A negatively charged aspartate sits in a loop of our target, a bacterial transcriptional activator domain-containing protein from Mesorhizobium, at a site built from loops and helices. The binder is a nanobody, numbered sequentially along its chain. Nothing here has been made or tested, so structures and binding effects alike are predictions.

Target: MDLAQRHDGLAGSLRGAESKLDMTKWPAPVVRMLLGDLTPEATLVAADDPDPAKKTGQACEVNFFTAELNRLQKHDDEALRLYRVALRDCPRTFVEYRAAGAALRALGVSP

Starting nanobody: QVKLQQSGGGLVQPGGSLRLSCAASESIRHFLNLGWYRQAPGNQRELVATIIGGRRIKYADSVKGRFTISRDNAKNTVYLQMNNLEPGDTAVYYCNLARYSSGGGYEQYWGQGTQVTVSS

Each mutant is compared with the template, the best design so far. Replacements are always in the nanobody, whose binding loops are CDR1, CDR2 and CDR3.

## Mutant 1

In CDR3, Tyr100 rests against the target's Thr24, Ala28, Pro29, Arg32 and Leu38, and hydrogen-bonds to Arg32 and the Met23 backbone. Gly104 skims the surface around Trp26. With Tyr100Leu and Gly104Val, would binding suffer?

Result: Yes, predicted binding suffers, and no reliable complex emerges. Leucine cannot make tyrosine's side-chain hydrogen bonds, and valine may crowd the loop. Either could be responsible.

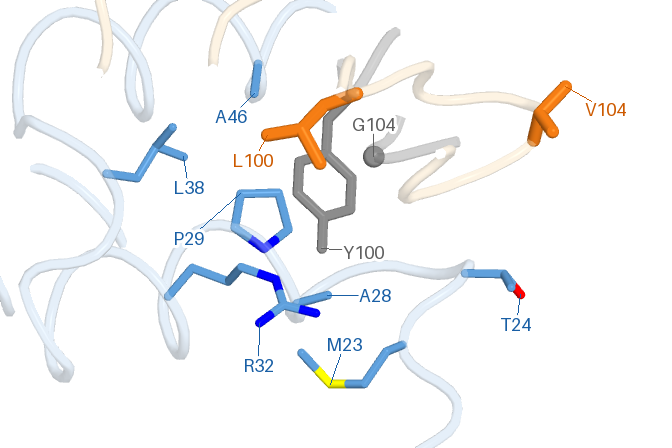
Tyr100Leu and Gly104Val near Met23, Pro29 and Arg32, with old side chains gray, new ones orange and target residues blue. These views use one predicted model apiece and draw its polar contacts as dashes; the text goes by what most predictions agree on, which may be fewer bonds.

## Mutant 2

In CDR2, Arg55 grazes the target's Gly36, while Arg56 forms a salt bridge with Asp37 and lies near the like-charged Arg15. How do Arg55Tyr, Arg56Ser and Gly104Arg affect complex formation?

Result: It is predicted to be disfavoured, with no dependable placement of the nanobody. Serine cannot keep the salt bridge, a plausible but unisolated cause.

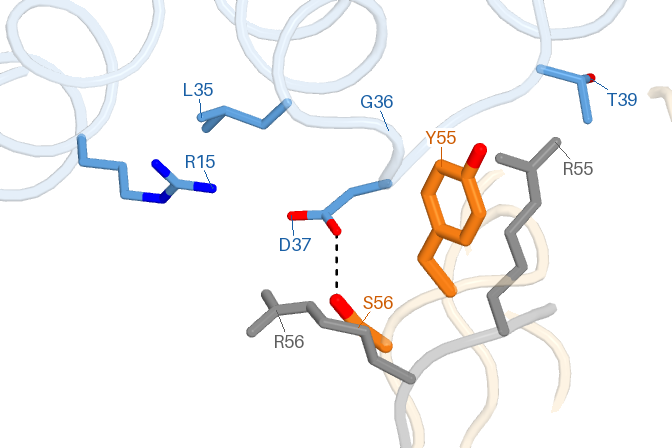
Arg55Tyr and Arg56Ser near the target's Arg15, Gly36 and Asp37.

## Mutant 3

Ser101 in CDR3 only brushes the target's Ala46. Does Ser101Thr sacrifice binding strength?

Result: No, predicted strength is about the same, and the template stays. Threonine brushes Ala46 too, so its extra methyl seems to add little. Elsewhere, Arg55 settles against the target's Gly36.

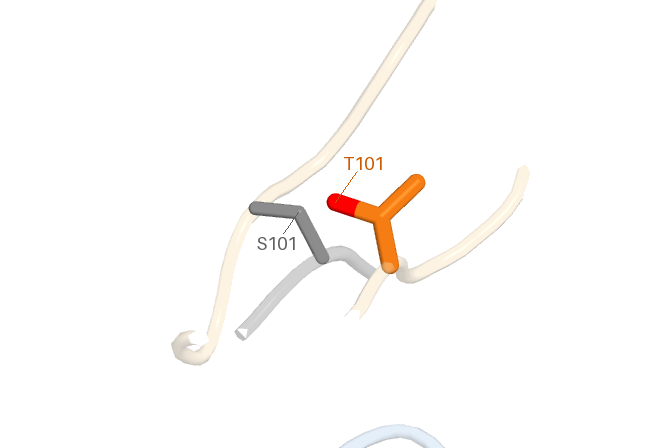
Ser101Thr, with no target residue close enough to draw.

## Mutant 4

His30 in CDR1 lies against the target's Glu41 and Ala42, and Ser102 in CDR3 skims Ala46 and Asp48 to Pro50. If His30Tyr and Ser102Arg accompany Ser101Thr, would binding suffer?

Result: No, it is predicted to hold steady, and the template stays. Arg102 gains a salt bridge with Asp48, while Tyr30 merely grazes Thr39 and Ala42. Gain and loss may cancel.

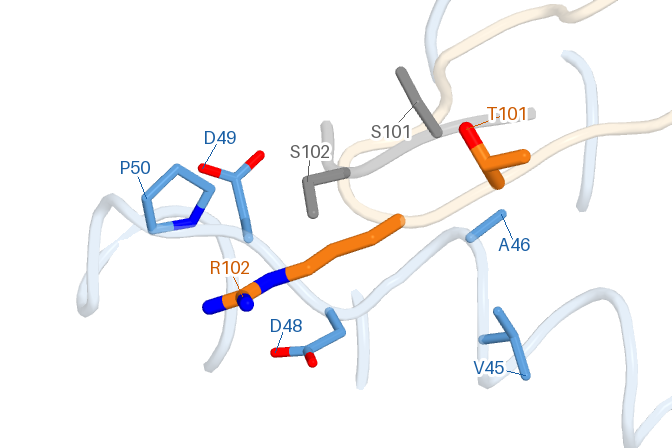
Ser102Arg and Ser101Thr beside the target's Ala46, Asp48 and Pro50.

## Mutant 5

Return to Ser101 and its light touch on the target's Ala46. What does Ser101Gly do to complex formation?

Result: It is predicted to be favoured, and this mutant becomes the template. Glycine still only brushes Ala46, so that contact does not explain the gain. Perhaps CDR3 can now bend in a way that serine and threonine resist.

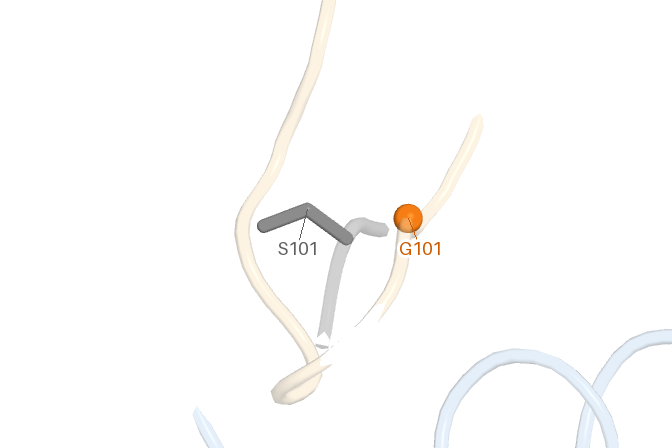
Ser101Gly, with no target residue near enough to show.

## Mutant 6

Ile52 in CDR2 leans on the target's Asp37, Ser102 now hydrogen-bonds to the Asp48 backbone, and Gly105 in CDR3 grazes Thr24. Do Ile52Tyr, Ser102Arg and Gly105Ile sacrifice strength?

Result: No, predicted strength improves, and all three enter the template. Tyr52 hydrogen-bonds to Arg32 and Asp37, Arg102 pairs with Asp48 and rests on Pro50, and Ile105 meets Lys25. The nanobody's Leu32 loses its contact with Arg32. The new polar partners suit these charged residues, but no single replacement can take the credit.

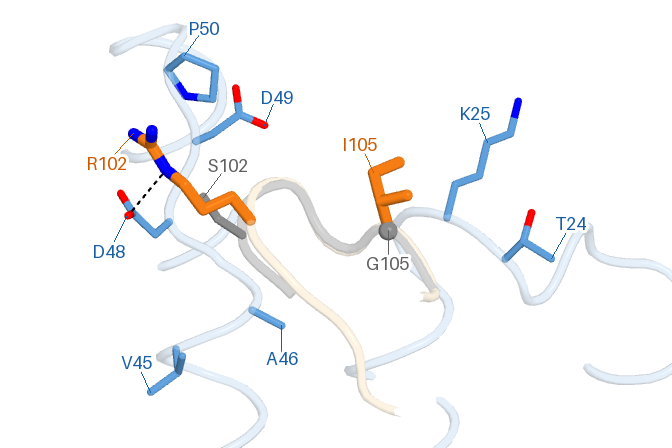
Ser102Arg and Gly105Ile near the target's Lys25, Asp48 and Pro50.

## Mutant 7

His30 now hydrogen-bonds to the target's Glu41, Arg55 grazes Gly36, and the Gly104 backbone bonds to that of Ala46. With His30Gln, Arg55Lys and Gly104Leu, would binding suffer?

Result: Yes, predicted binding suffers badly. Gln30 touches Glu41 and Val45, and Leu104 presses on Lys25, Trp26 and Pro29, but both hydrogen bonds are gone. The nanobody's Leu32 and Tyr52 also leave Asp37. Leucine's bulk may be shifting the whole interface.

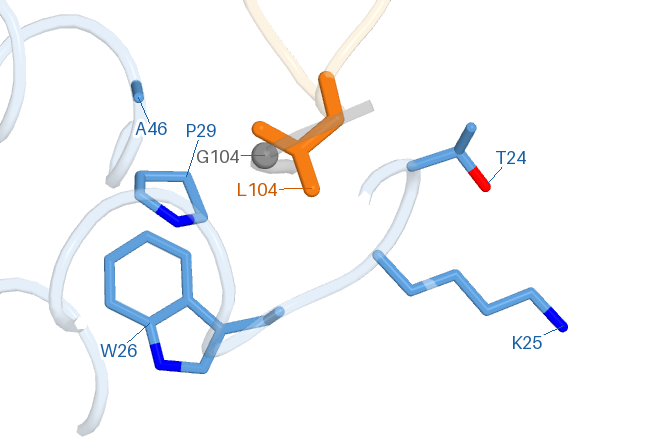
Gly104Leu against the target's Lys25, Trp26 and Pro29.

## Mutant 8

His30 engages the target's Glu41 and Ala42, whereas Gly54 in CDR2 has no steady contact. How do His30Asn and Gly54Glu affect complex formation?

Result: It is predicted to be disfavoured. Asn30 keeps only Ala42, Glu54 meets Thr39, and Arg56 sits near the target's Arg15 again. A negative charge close to Asp37 may be unwelcome.

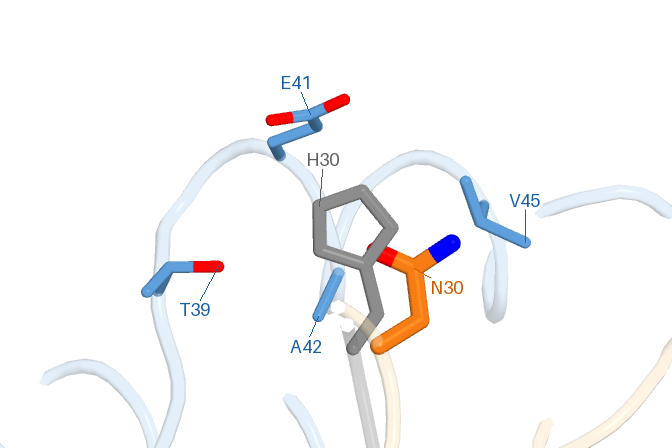
His30Asn beside the target's Glu41 and Ala42.

## Mutant 9

Now pair His30Asn, at the target's Glu41 and Ala42, with Arg99Leu, at a CDR3 position lacking steady target contact. Is strength sacrificed?

Result: No, predicted strength improves, and both join the template. Asn30 touches Ala42, and Leu99 has no steady partner. The backbones of Gly53 and Gly54 gain bonds to Asp37, and Leu32 regains Arg32, although Tyr52 loses its Asp37 hydrogen bond and Ile105 loosens from Lys25. Any effect of Leu99 is presumably indirect. Since both mutants 8 and 9 carry Asn30, their difference lies in positions 54 and 99.

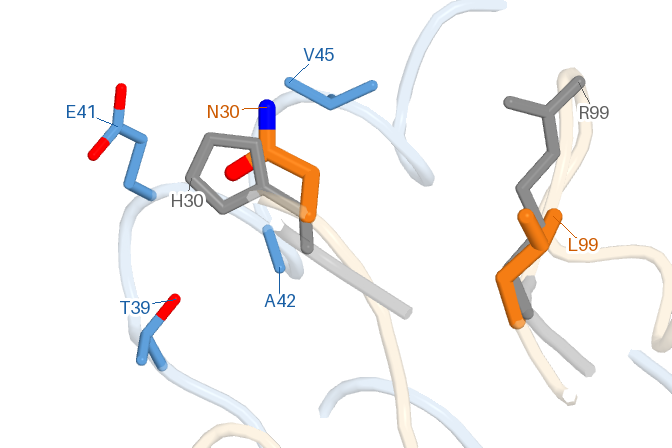
His30Asn and Arg99Leu, with the target's Glu41, Ala42 and Val45.

## Mutant 10

Gly104 bonds backbone to backbone with the target's Ala46. With Gly104Trp alone, would binding suffer?

Result: Yes, predicted binding falls sharply, and no credible complex is found. The loop probably lies too close to the target to fit a side chain here, consistent with the mutants carrying valine, arginine and leucine.

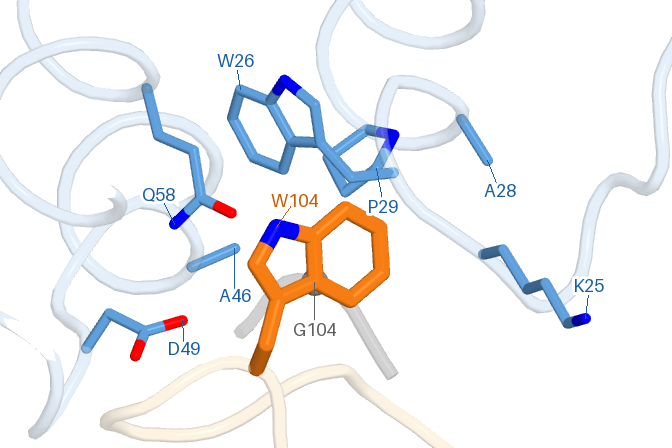
Gly104Trp among the target's Trp26, Pro29 and Ala46.

## Mutant 11

Tyr52 rests on the target's Asp37. What does Tyr52Trp do to complex formation?

Result: It is predicted to be essentially unaffected, so tyrosine stays. Tryptophan rests on Asp37 too, suggesting that either ring serves.

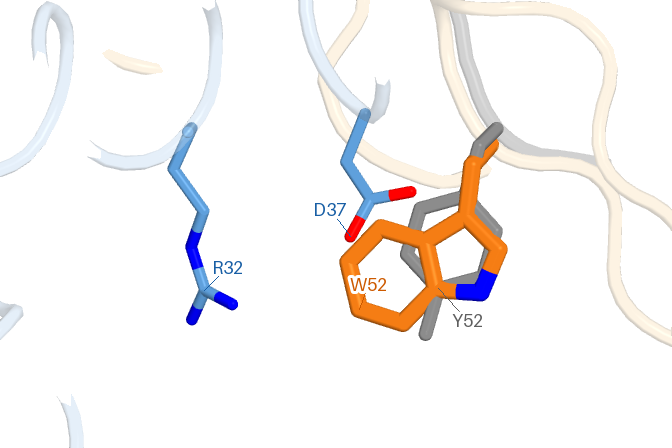
Tyr52Trp near the target's Arg32 and Asp37.

## Mutant 12

Tyr106 in CDR3 lies against the target's Thr24, and their backbones share a hydrogen bond. Does Tyr106Arg sacrifice strength?

Result: Yes, the predicted loss is large, with no trustworthy bound arrangement. Arginine has the same backbone groups, so the likely trouble is exchanging a ring for a flexible, charged chain.

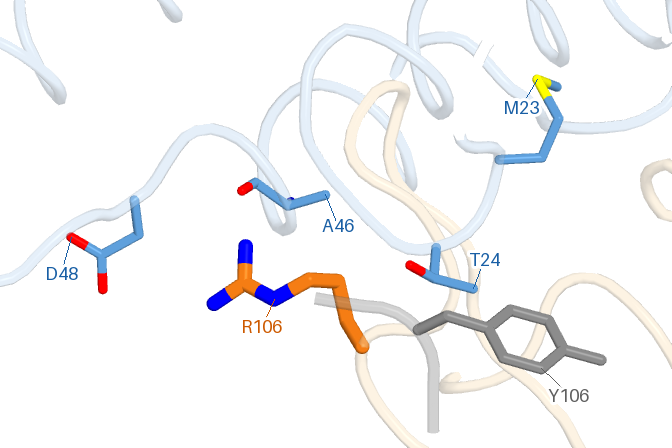
Tyr106Arg laid onto the template's pose, near the target's Met23 and Thr24.

## Mutant 13

Tyr52 touches the target's Asp37, Leu99 has no steady contact, and Arg102 engages Asp48 and Pro50. With Tyr52Ile, Leu99Arg and Arg102Pro, would binding suffer?

Result: Yes, predicted binding is far weaker. Ile52 still touches Asp37 and Pro102 touches Asp48, but the salt bridge disappears. So do the Gly53 and Gly54 bonds to Asp37 and the Asn30 contact with Ala42. Proline may distort CDR3, though the two reversions could also contribute.

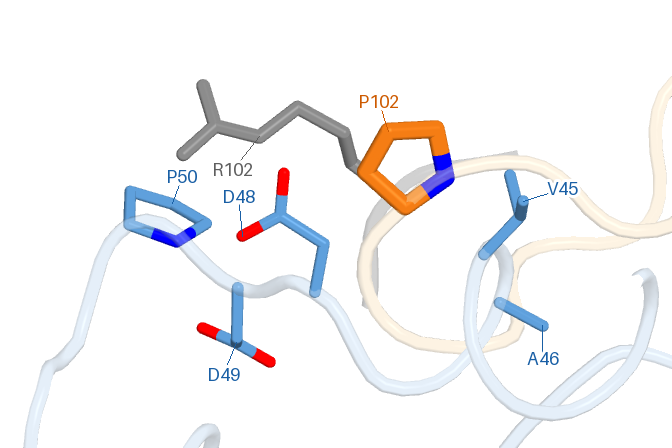
Arg102Pro beside the target's Asp48 and Pro50.

## Mutant 14

Tyr100 bonds to the target's Met23 and Arg32 and lies on Ala28 and Pro29, while Ile105 grazes Thr24 and Lys25. How do Tyr100Arg and Ile105Ser affect complex formation?

Result: It is predicted to be strongly disfavoured, and the nanobody finds no convincing position. Arginine would bring positive charge beside the target's Arg32. Like leucine earlier, it also lacks the ring and hydroxyl, though neither was tried alone.

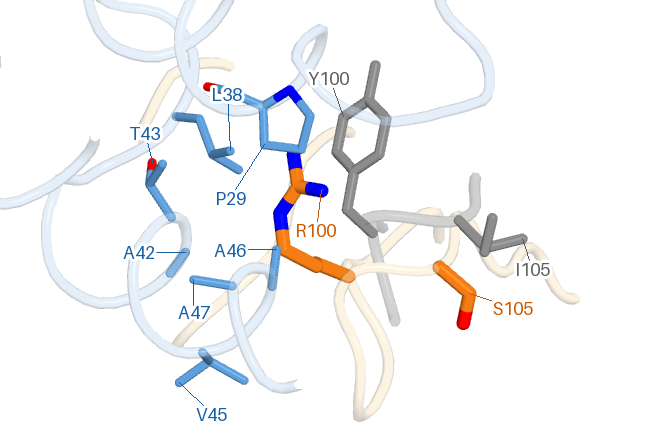
Tyr100Arg and Ile105Ser laid onto the template's pose, near the target's Pro29, Leu38 and Ala46.

## Mutant 15

Asn30 touches the target's Ala42, Gly54 bonds to Asp37, and Arg102 holds Asp48 and Pro50. Do Asn30Phe, Gly54Leu and Arg102Lys sacrifice strength?

Result: Yes, predicted strength drops. Phe30 covers Glu41, Ala42 and Val45, Leu54 meets Thr39, and Lys102 keeps the salt bridge but not Pro50. Positions 53 and 54 both lose their backbone bonds to Asp37, which may outweigh the added packing.

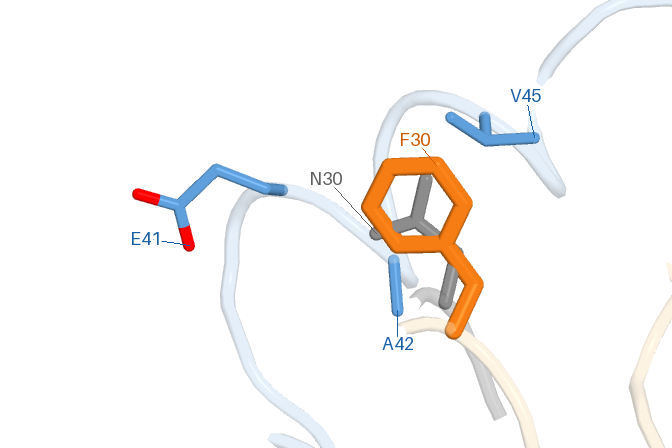
Asn30Phe against the target's Glu41, Ala42 and Val45.

## Mutant 16

Gly54 bonds to the backbone of the target's Asp37, and Gly103 in CDR3 to those of Ala46 and Asp48. With Gly54Ser and Gly103Phe, would binding suffer?

Result: Yes, predicted binding suffers severely, leaving no reliable complex. Both glycines probably permit a close backbone approach, but their roles cannot be separated here.

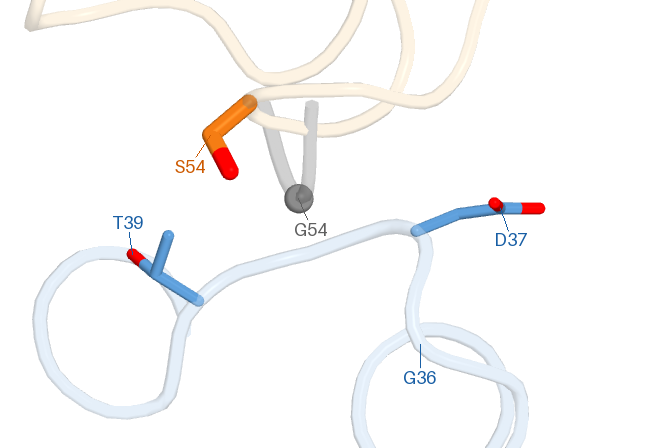
Gly54Ser laid onto the template's pose, near the target's Gly36, Asp37 and Thr39.

## Mutant 17

Consider again Tyr106, lying on the target's Thr24. What does Tyr106Phe do to complex formation?

Result: It is predicted to be about unchanged, and the template stays. Phenylalanine keeps both Thr24 contacts, suggesting that the ring matters more than the hydroxyl. Elsewhere, Gly54 loses its Asp37 bond, and Arg56 trades its salt bridge for a bond to the Gly36 backbone.

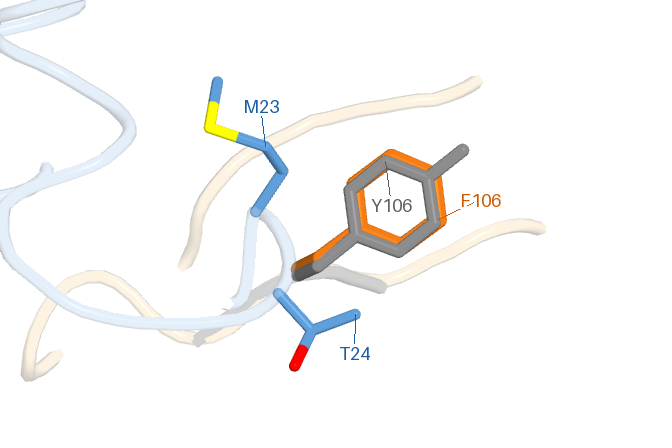
Tyr106Phe beside the target's Met23 and Thr24.

## What the target asks for

The best design is mutant 9, carrying His30Asn, Ile52Tyr, Arg99Leu, Ser101Gly, Ser102Arg and Gly105Ile. It is predicted to bind far better than the start, with a confidently modelled interface.

Final nanobody: QVKLQQSGGGLVQPGGSLRLSCAASESIRNFLNLGWYRQAPGNQRELVATIYGGRRIKYADSVKGRFTISRDNAKNTVYLQMNNLEPGDTAVYYCNLALYGRGGIYEQYWGQGTQVTVSS

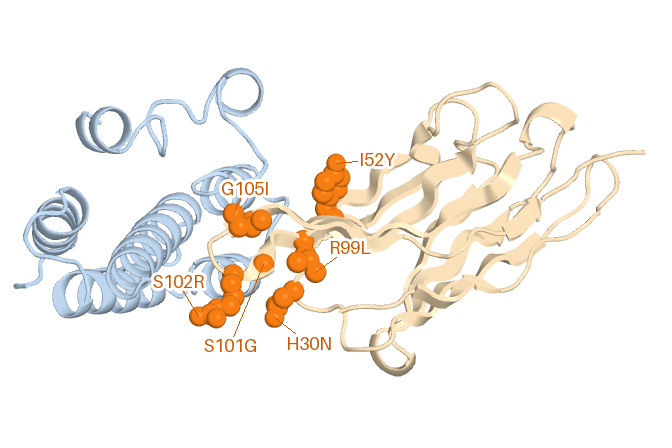
The final complex, with the target pale blue, the nanobody pale orange and the changed side chains as orange spheres.

In CDR3, the predictions favor Tyr100 against the target's Met23, Pro29 and Arg32, arginine at 102 facing Asp48 and Pro50, and tyrosine or phenylalanine at 106 on Thr24. They favor glycine at 101, and at 103 and 104, where the backbone meets Ala46 and Asp48.

Around the target's Asp37, they favor Leu32, tyrosine or tryptophan at 52, and Gly53 and Gly54 for backbone bonds. Arg56 supplies a salt bridge, although mutant 17 fares as well without that bond. Asn30, Leu99 and Ile105 arrive only in combinations, so their individual worth is uncertain.

The clearest things to avoid are bulk at 104 and arginine at 106. Mutants that replace Gly54, Tyr100 or Gly103, or put proline at 102, also fare worse, always alongside other replacements. Extra packing is not predicted to pay when backbone hydrogen bonds are lost with it.